Engineer: The target is an acyl-CoA thioesterase from Actinomycetota: MADRYRHSLRIRYGECDMQGIVFNANYLAYVDDAVDTWVRECLGHFEDYGFDFMLKKATFEWQGPATFGDTLDLDLAVDRWGSSSFDVGIEGTAAGRPLFTATIVYVSVVLKKNTPTPVPASVREALSH

The starting nanobody, numbered sequentially along its chain, is: QVQLVESGGGLVQTGDSLRLSCAASGRSISGAAMGWFRQAPGKERELVAAISPSGGRTYYADFAKGRFTISRDNAKNMLYLRMSSLKPEDTAVYYCAAIYDDDRLNPERVEVYWGQGTQVTVSS

Structure prediction before any mutation:
Amino acid sequence: MADRYRHSLRIRYGECDMQGIVFNANYLAYVDDAVDTWVRECLGHFEDYGFDFMLKKATFEWQGPATFGDTLDLDLAVDRWGSSSFDVGIEGTAAGRPLFTATIVYVSVVLKKNTPTPVPASVREALSH
Amino acid sequence: QVQLVESGGGLVQTGDSLRLSCAASGRSISGAAMGWFRQAPGKERELVAAISPSGGRTYYADFAKGRFTISRDNAKNMLYLRMSSLKPEDTAVYYCAAIYDDDRLNPERVEVYWGQGTQVTVSS
């Protein structure tokens, strides 16, 4: 898998007086939104097919500070396919500087029931370019 | 390692109040920062509120200030969101998140766990 999907956004949150709580929580939202955007660009409104992805766990490795107003570039790819799960690897850069790497574990679930289901072949094909 | 289960959602009227709960199991949340997020149909997931591990510091998104209160009970391994003066635009799936950092091995490493969400629908 040579190419990663690029998602870019403006950093809305820098350092704050919350000792990093808001900082970490907002970057979780940025990354999850990027994955959702990527999946929707590849598959459209996938909920119509009766399945969804649950974010189970995210691990961040921070490599430098974030600056409010900088462009955050996220490079996404699936790094591991399981039966009912897949790991999205993310490389985050801000103004060309390494900011973080992340791994998000998603579980494929039956829509609204949230019980695990095998990752659909169409999802695997769409996200494996 | 931690499982998070949200509850307390439902259908309510404009102006009503709701209290959401997040029950954690498998690991104590006393060492974790906690947050509530929401996602409306066709919109991106957004932070609603966050609270420090001890409960001494809180954060609220602008739309939540004055209407929502985040709290935690570490002894019961519970996180709460009290929502008052609810509006139709508050309609969303609400998610609980637990944020742990691991400063023993790598102080820059952060692990985040998510719940399955609970639906809140506010009718006009």

Analyst: Every structure and effect on binding here is a computational prediction, not a measurement.

Engineer: What happens with E to M at position 108 and V to N at 110, in the binder's CDR3?

Analyst: The modelled interface deteriorates. Neither sequence docks convincingly, so contacts cannot explain why.

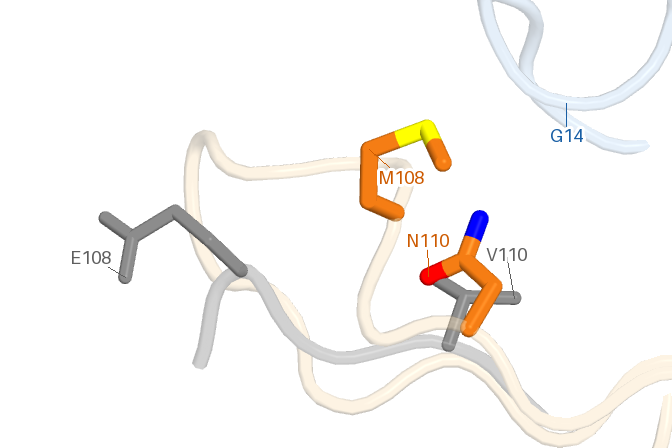
E to M at 108 and V to N at 110 near target G14, with old side chains gray, new ones orange and target residues blue. Dashes in these pictures mark polar contacts in a single prediction; the text goes by what most predictions agree on, which may be fewer bonds.

Engineer: And R to M at 57 in CDR2, with I to V at 99 and R to S at 109 in CDR3?

Analyst: These are expected to reduce affinity. They remove positive charge, but without a reliable pose the cause is unknown.

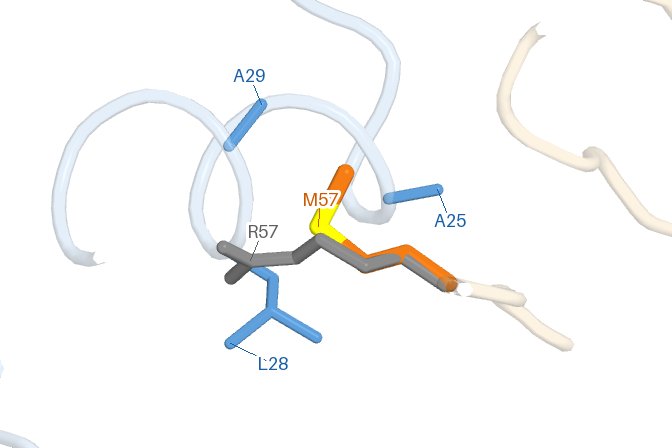
R to M at 57, with target A25, L28 and A29.

Engineer: V to E at 112, in CDR3?

Analyst: Predicted affinity falls. A hydrophobic side chain becomes charged, and the binder's placement remains uncertain.

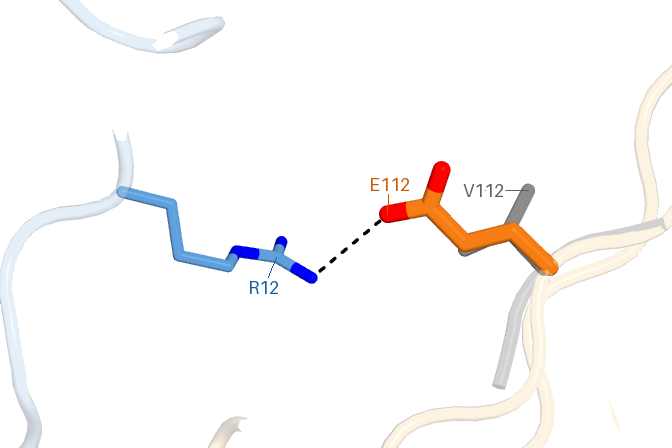
V to E at 112, with target R12.

Engineer: R to Q at 109, plus V to T at 110?

Analyst: The modelled interface deteriorates, again with no dependable contacts to interpret. The starting design remains the parent sequence.

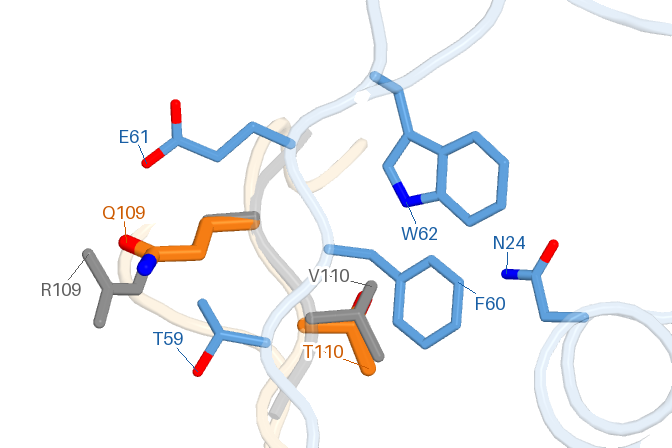
R to Q at 109 and V to T at 110, with target N24 and T59 through W62.

Engineer: S to E at 52, in CDR2?

Analyst: This is expected to enhance affinity, and it becomes the parent sequence. A credible pose emerges, in which binder V110 and V112 form backbone hydrogen bonds with target F60 and A58, like a strand joining a sheet. Binder E52 only grazes target I21, which hardly explains the gain.

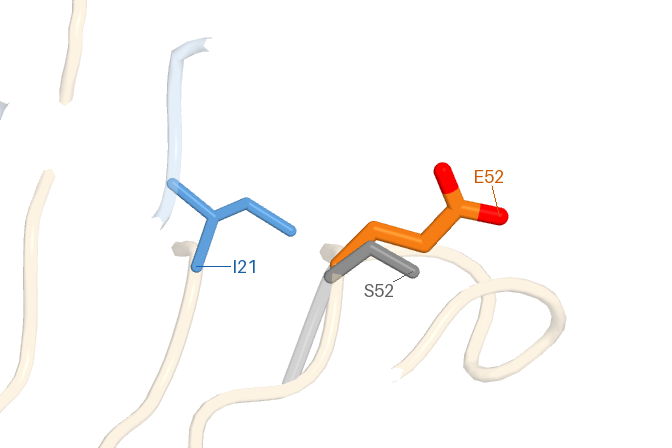
S to E at 52, with target I21.

Engineer: E to L at 111, in CDR3?

Analyst: The modelled interface deteriorates sharply. Binder E111 lies against target K57 and forms a salt bridge with it; with leucine, the pose becomes unreliable. This parent sequence may depend on that charge pairing, or on a polar residue there.

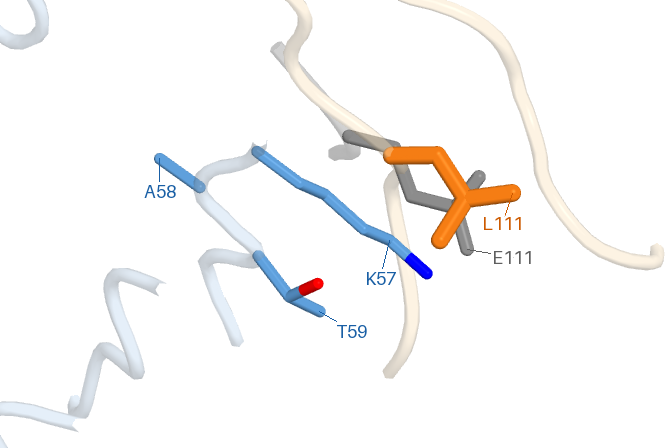
E to L at 111, overlaid on the parent pose, with target K57, A58 and T59.

Engineer: E to D at 52 together with V to Y at 110?

Analyst: Expect a large drop in affinity. Binder E52's light touch on target I21 and V110's contacts with target N24 and F60 give way to uncertain docking. Tyrosine may be too bulky, though the shorter aspartate could also be responsible.

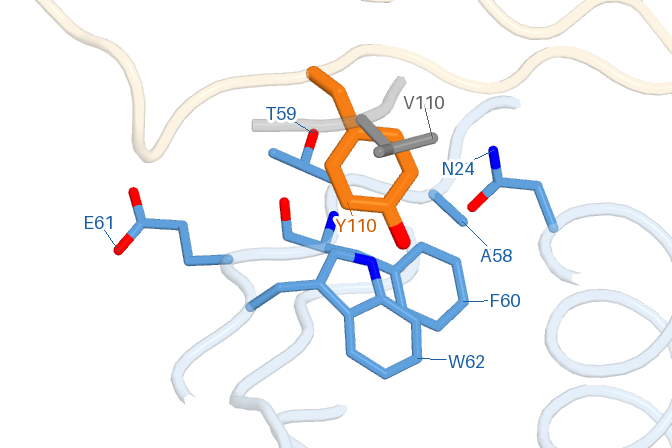
V to Y at 110, overlaid on the parent pose, with target N24 and A58 through W62.

Engineer: What about D to I at 101, D to E at 103 and V to F at 112, all in CDR3?

Analyst: The modelled interface improves, and all three are carried forward. Binder V112 rests on target L28, whereas phenylalanine spreads across N24, A25, L28, A58 and F60, keeping the backbone bond to A58. Filling this mostly nonpolar patch between helix and strand plausibly helps, though the substitution is not isolated. Binder position 101 shifts its faint contact from target N24 to Q19, and 103 has no consistent partner.

Elsewhere, binder W114 gains a backbone bond to target K56 and binder R57 reaches target M18. Binder D62 comes near the like-charged target E15, and E111 loses its salt bridge, which is evidently dispensable here.

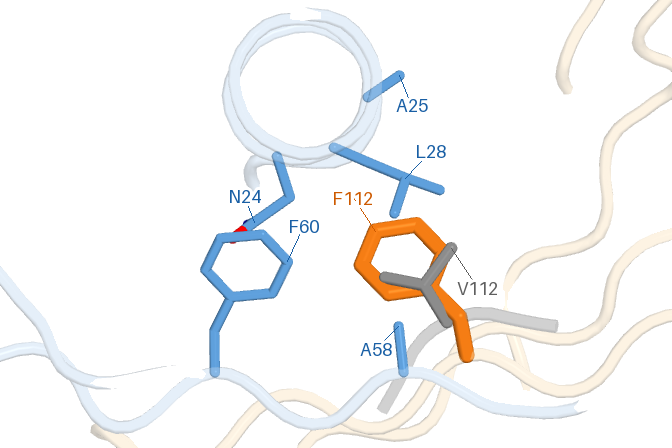
V to F at 112, with target N24, A25, L28, A58 and F60.

Engineer: Y to N at 59 in CDR2, with I to A at 101?

Analyst: The pair is expected to reduce affinity greatly. Binder N59 still meets target V22, as tyrosine does, while A101 loses isoleucine's slight contact with target Q19. Less hydrophobic surface may matter, but these small contact changes scarcely account for the drop.

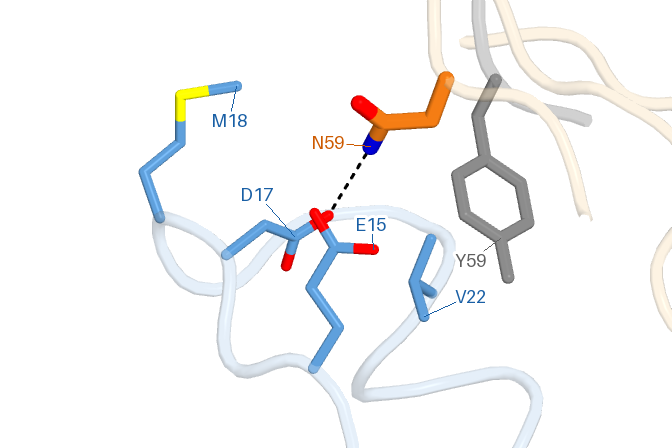
Y to N at 59, with target E15, D17, M18 and V22.

Engineer: Y to L at 59, V to P at 110 and, also in CDR3, Y to F at 113?

Analyst: The modelled interface deteriorates badly. In the parent sequence these residues touch target V22, N24 and K57 respectively; the candidate has no trustworthy pose. Proline lacks a backbone NH and could disrupt pairing with target F60, making it a suspect.

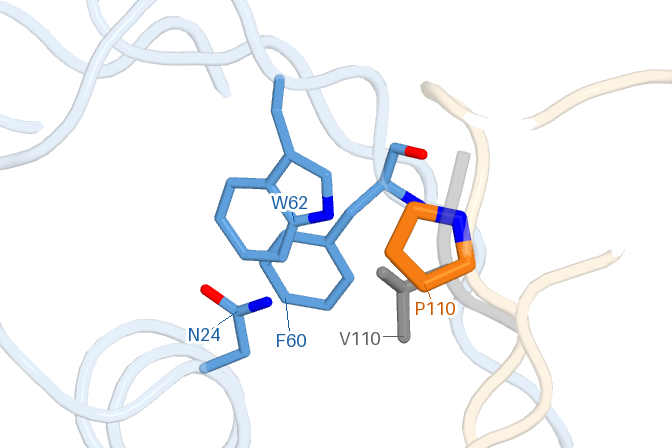
V to P at 110, with target N24, F60 and W62.

Engineer: T to I at 58 and Y to W at 59, in CDR2?

Analyst: Predicted affinity is essentially unchanged, so the parent sequence stays. Binder position 58 brushes target M18 either way. Tryptophan keeps the contact with target V22 and adds M18, suggesting that a larger ring fits without clear benefit.

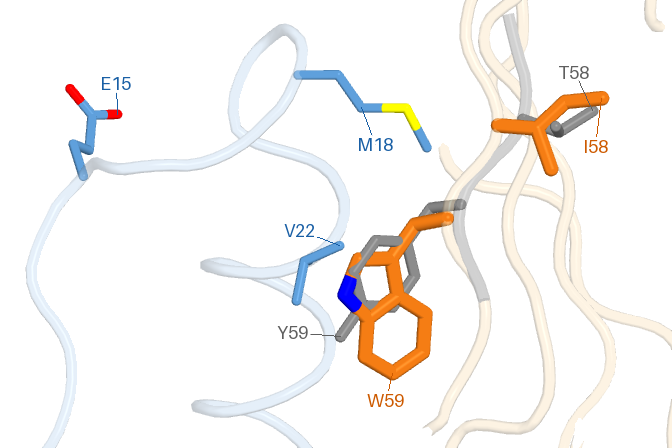
T to I at 58 and Y to W at 59, with target E15, M18 and V22.

Engineer: E to G at 52, Y to R at 59 and F to W at 112?

Analyst: A steep loss of affinity is predicted. The docking turns doubtful, where the parent sequence has E52 against target M18, Y59 against target V22 and F112 in its patch. Lost packing, charge beside a valine or an oversized ring could each contribute.

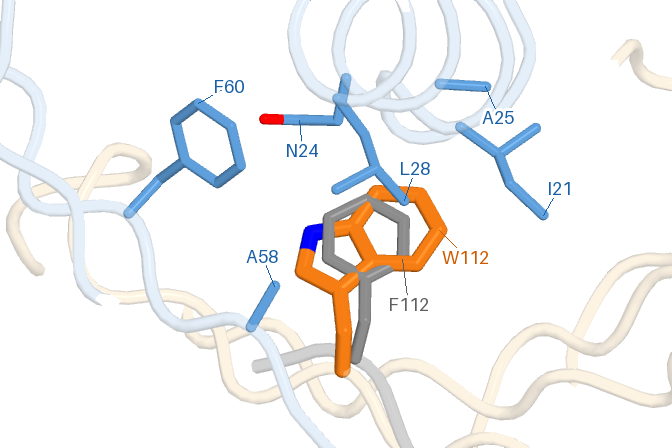
F to W at 112, overlaid on the parent pose, with target I21, N24, A25, L28, A58 and F60.

Engineer: T to P at 58, with Y to N at 59?

Analyst: The modelled interface deteriorates. Binder P58 loses its marginal contact with target M18, and position 59 moves from target V22 to M18. Binder R57 also leaves M18, and F112 leaves target F60. Proline or the missing ring may unsettle CDR2.

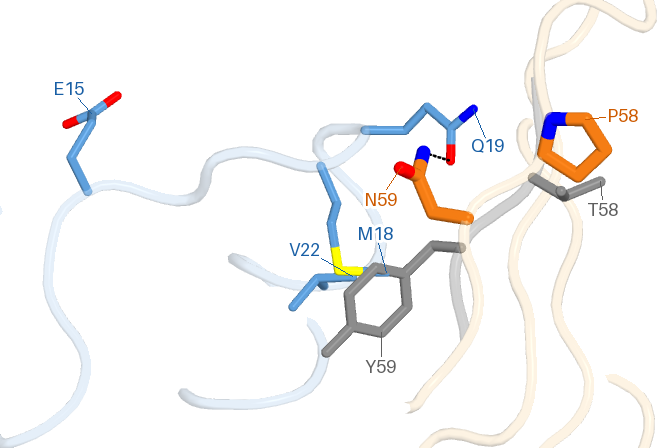
T to P at 58 and Y to N at 59, with target E15, M18, Q19 and V22.

Engineer: E to R at 108 and F to V at 112?

Analyst: This candidate is expected to reduce affinity. Binder R108 keeps the backbone bond to target W62, leans on that residue and adds a salt bridge with target E15. However, V112 retains only target L28 and the A58 backbone bond, and binder W114 detaches from target K56. The lost packing seems to outweigh the new charge pair.

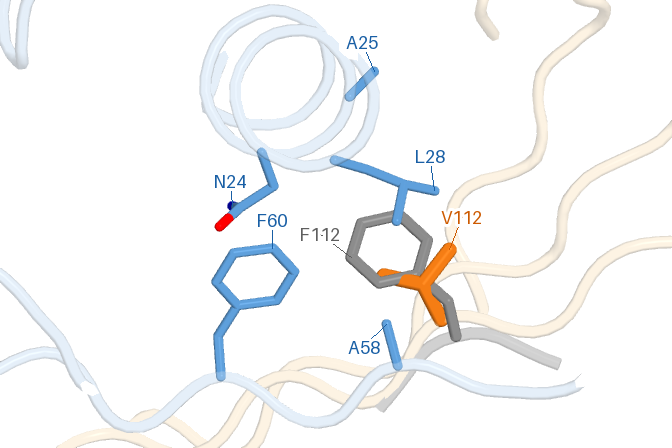
F to V at 112, with target N24, A25, L28, A58 and F60.

Engineer: T to S at 58 and Y to R at 113?

Analyst: Modelled affinity drops substantially. Binder T58 skims target M18 and Y113 lies along target K57, but the candidate finds no reliable placement. Arginine beside that lysine could be repelled, although serine's part is unknown.

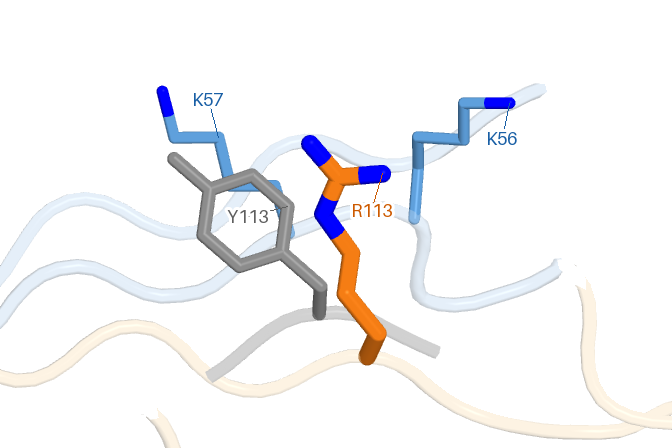
Y to R at 113, with target K56 and K57.

Engineer: S to D at 28 and A to H at 33, in CDR1?

Analyst: The modelled interface improves, giving a new parent sequence. Binder H33 keeps alanine's contact with target I21 and adds a hydrogen bond to target Q19. It is the likelier contributor, since binder position 28 has no lasting contact before or after. The gain comes despite binder R57 leaving target M18 and F112 leaving target L28.

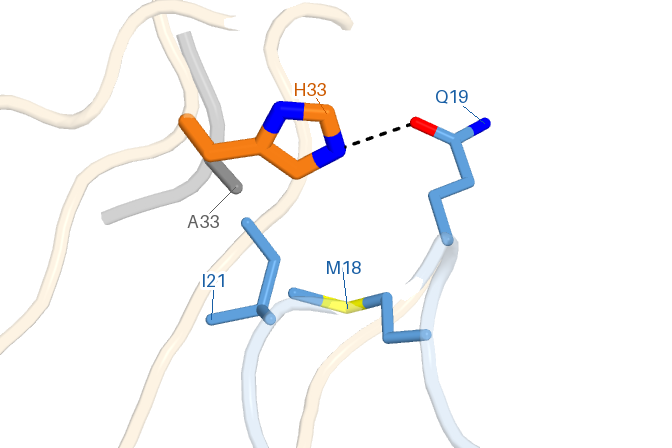
A to H at 33, with target M18, Q19 and I21.

Engineer: E to G at 108 and V to I at 110?

Analyst: Together they are expected to enhance affinity, and both are kept. Binder G108 gives up packing against target W62 but retains the backbone bond. Binder I110 preserves the bond to target F60 and extends valine's packing from N24 to I21 and F60, so its extra carbon may fill spare room. Binder R45 gains a hydrogen bond to target L55's backbone and E52 settles against target M18, while F112 loses target F60.

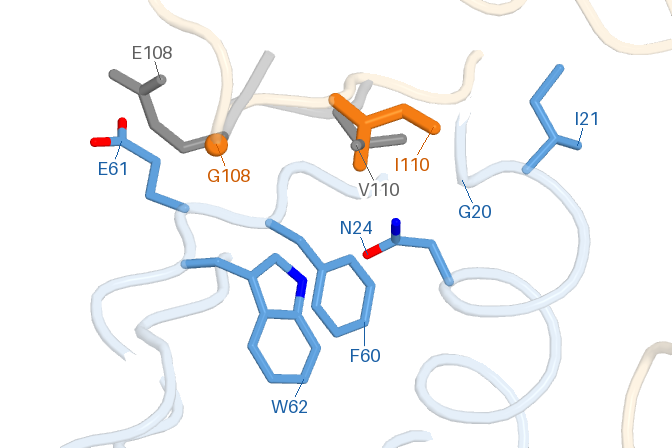
E to G at 108 and V to I at 110, with target G20, I21, N24 and F60 through W62.

Engineer: Which design is best overall?

Analyst: That last candidate, whose modelled interface is confident and far better than the start's: QVQLVESGGGLVQTGDSLRLSCAASGRDISGAHMGWFRQAPGKERELVAAIEPSGGRTYYADFAKGRFTISRDNAKNMLYLRMSSLKPEDTAVYYCAAIYIDERLNPGRIEFYWGQGTQVTVSS

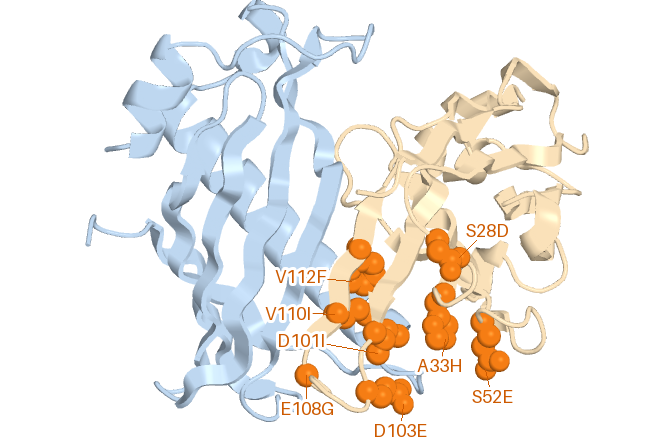
The final complex, with the target pale blue, the binder pale orange and side chains differing from the start as orange spheres.

Engineer: What does this target want from a binder?

Analyst: The predictions favor a strand running alongside the target's, with binder 108, 110, 112 and 114 making backbone bonds to target W62, F60, A58 and K56. Glycine suffices at 108, while isoleucine at 110, phenylalanine at 112 and tryptophan at 114 supply hydrophobic packing. Between them, polar or charged side chains suit: binder R109 pairs with target E61, E111 meets target T59, and Y113 hydrogen-bonds to target K57.

Against the target's M18 to V22 stretch, they favor histidine at binder 33, glutamate at 52, an aromatic at 59 and isoleucines at 99 and 101. Binder framework residues F37, L47 and Y95 add nonpolar contacts with target A25, V22 and M54.

They disfavor leucine at 111 and, less certainly because these come with other substitutions, proline at 58 or 110, tyrosine at 110, asparagine at 59, valine or tryptophan at 112, and arginine at 113.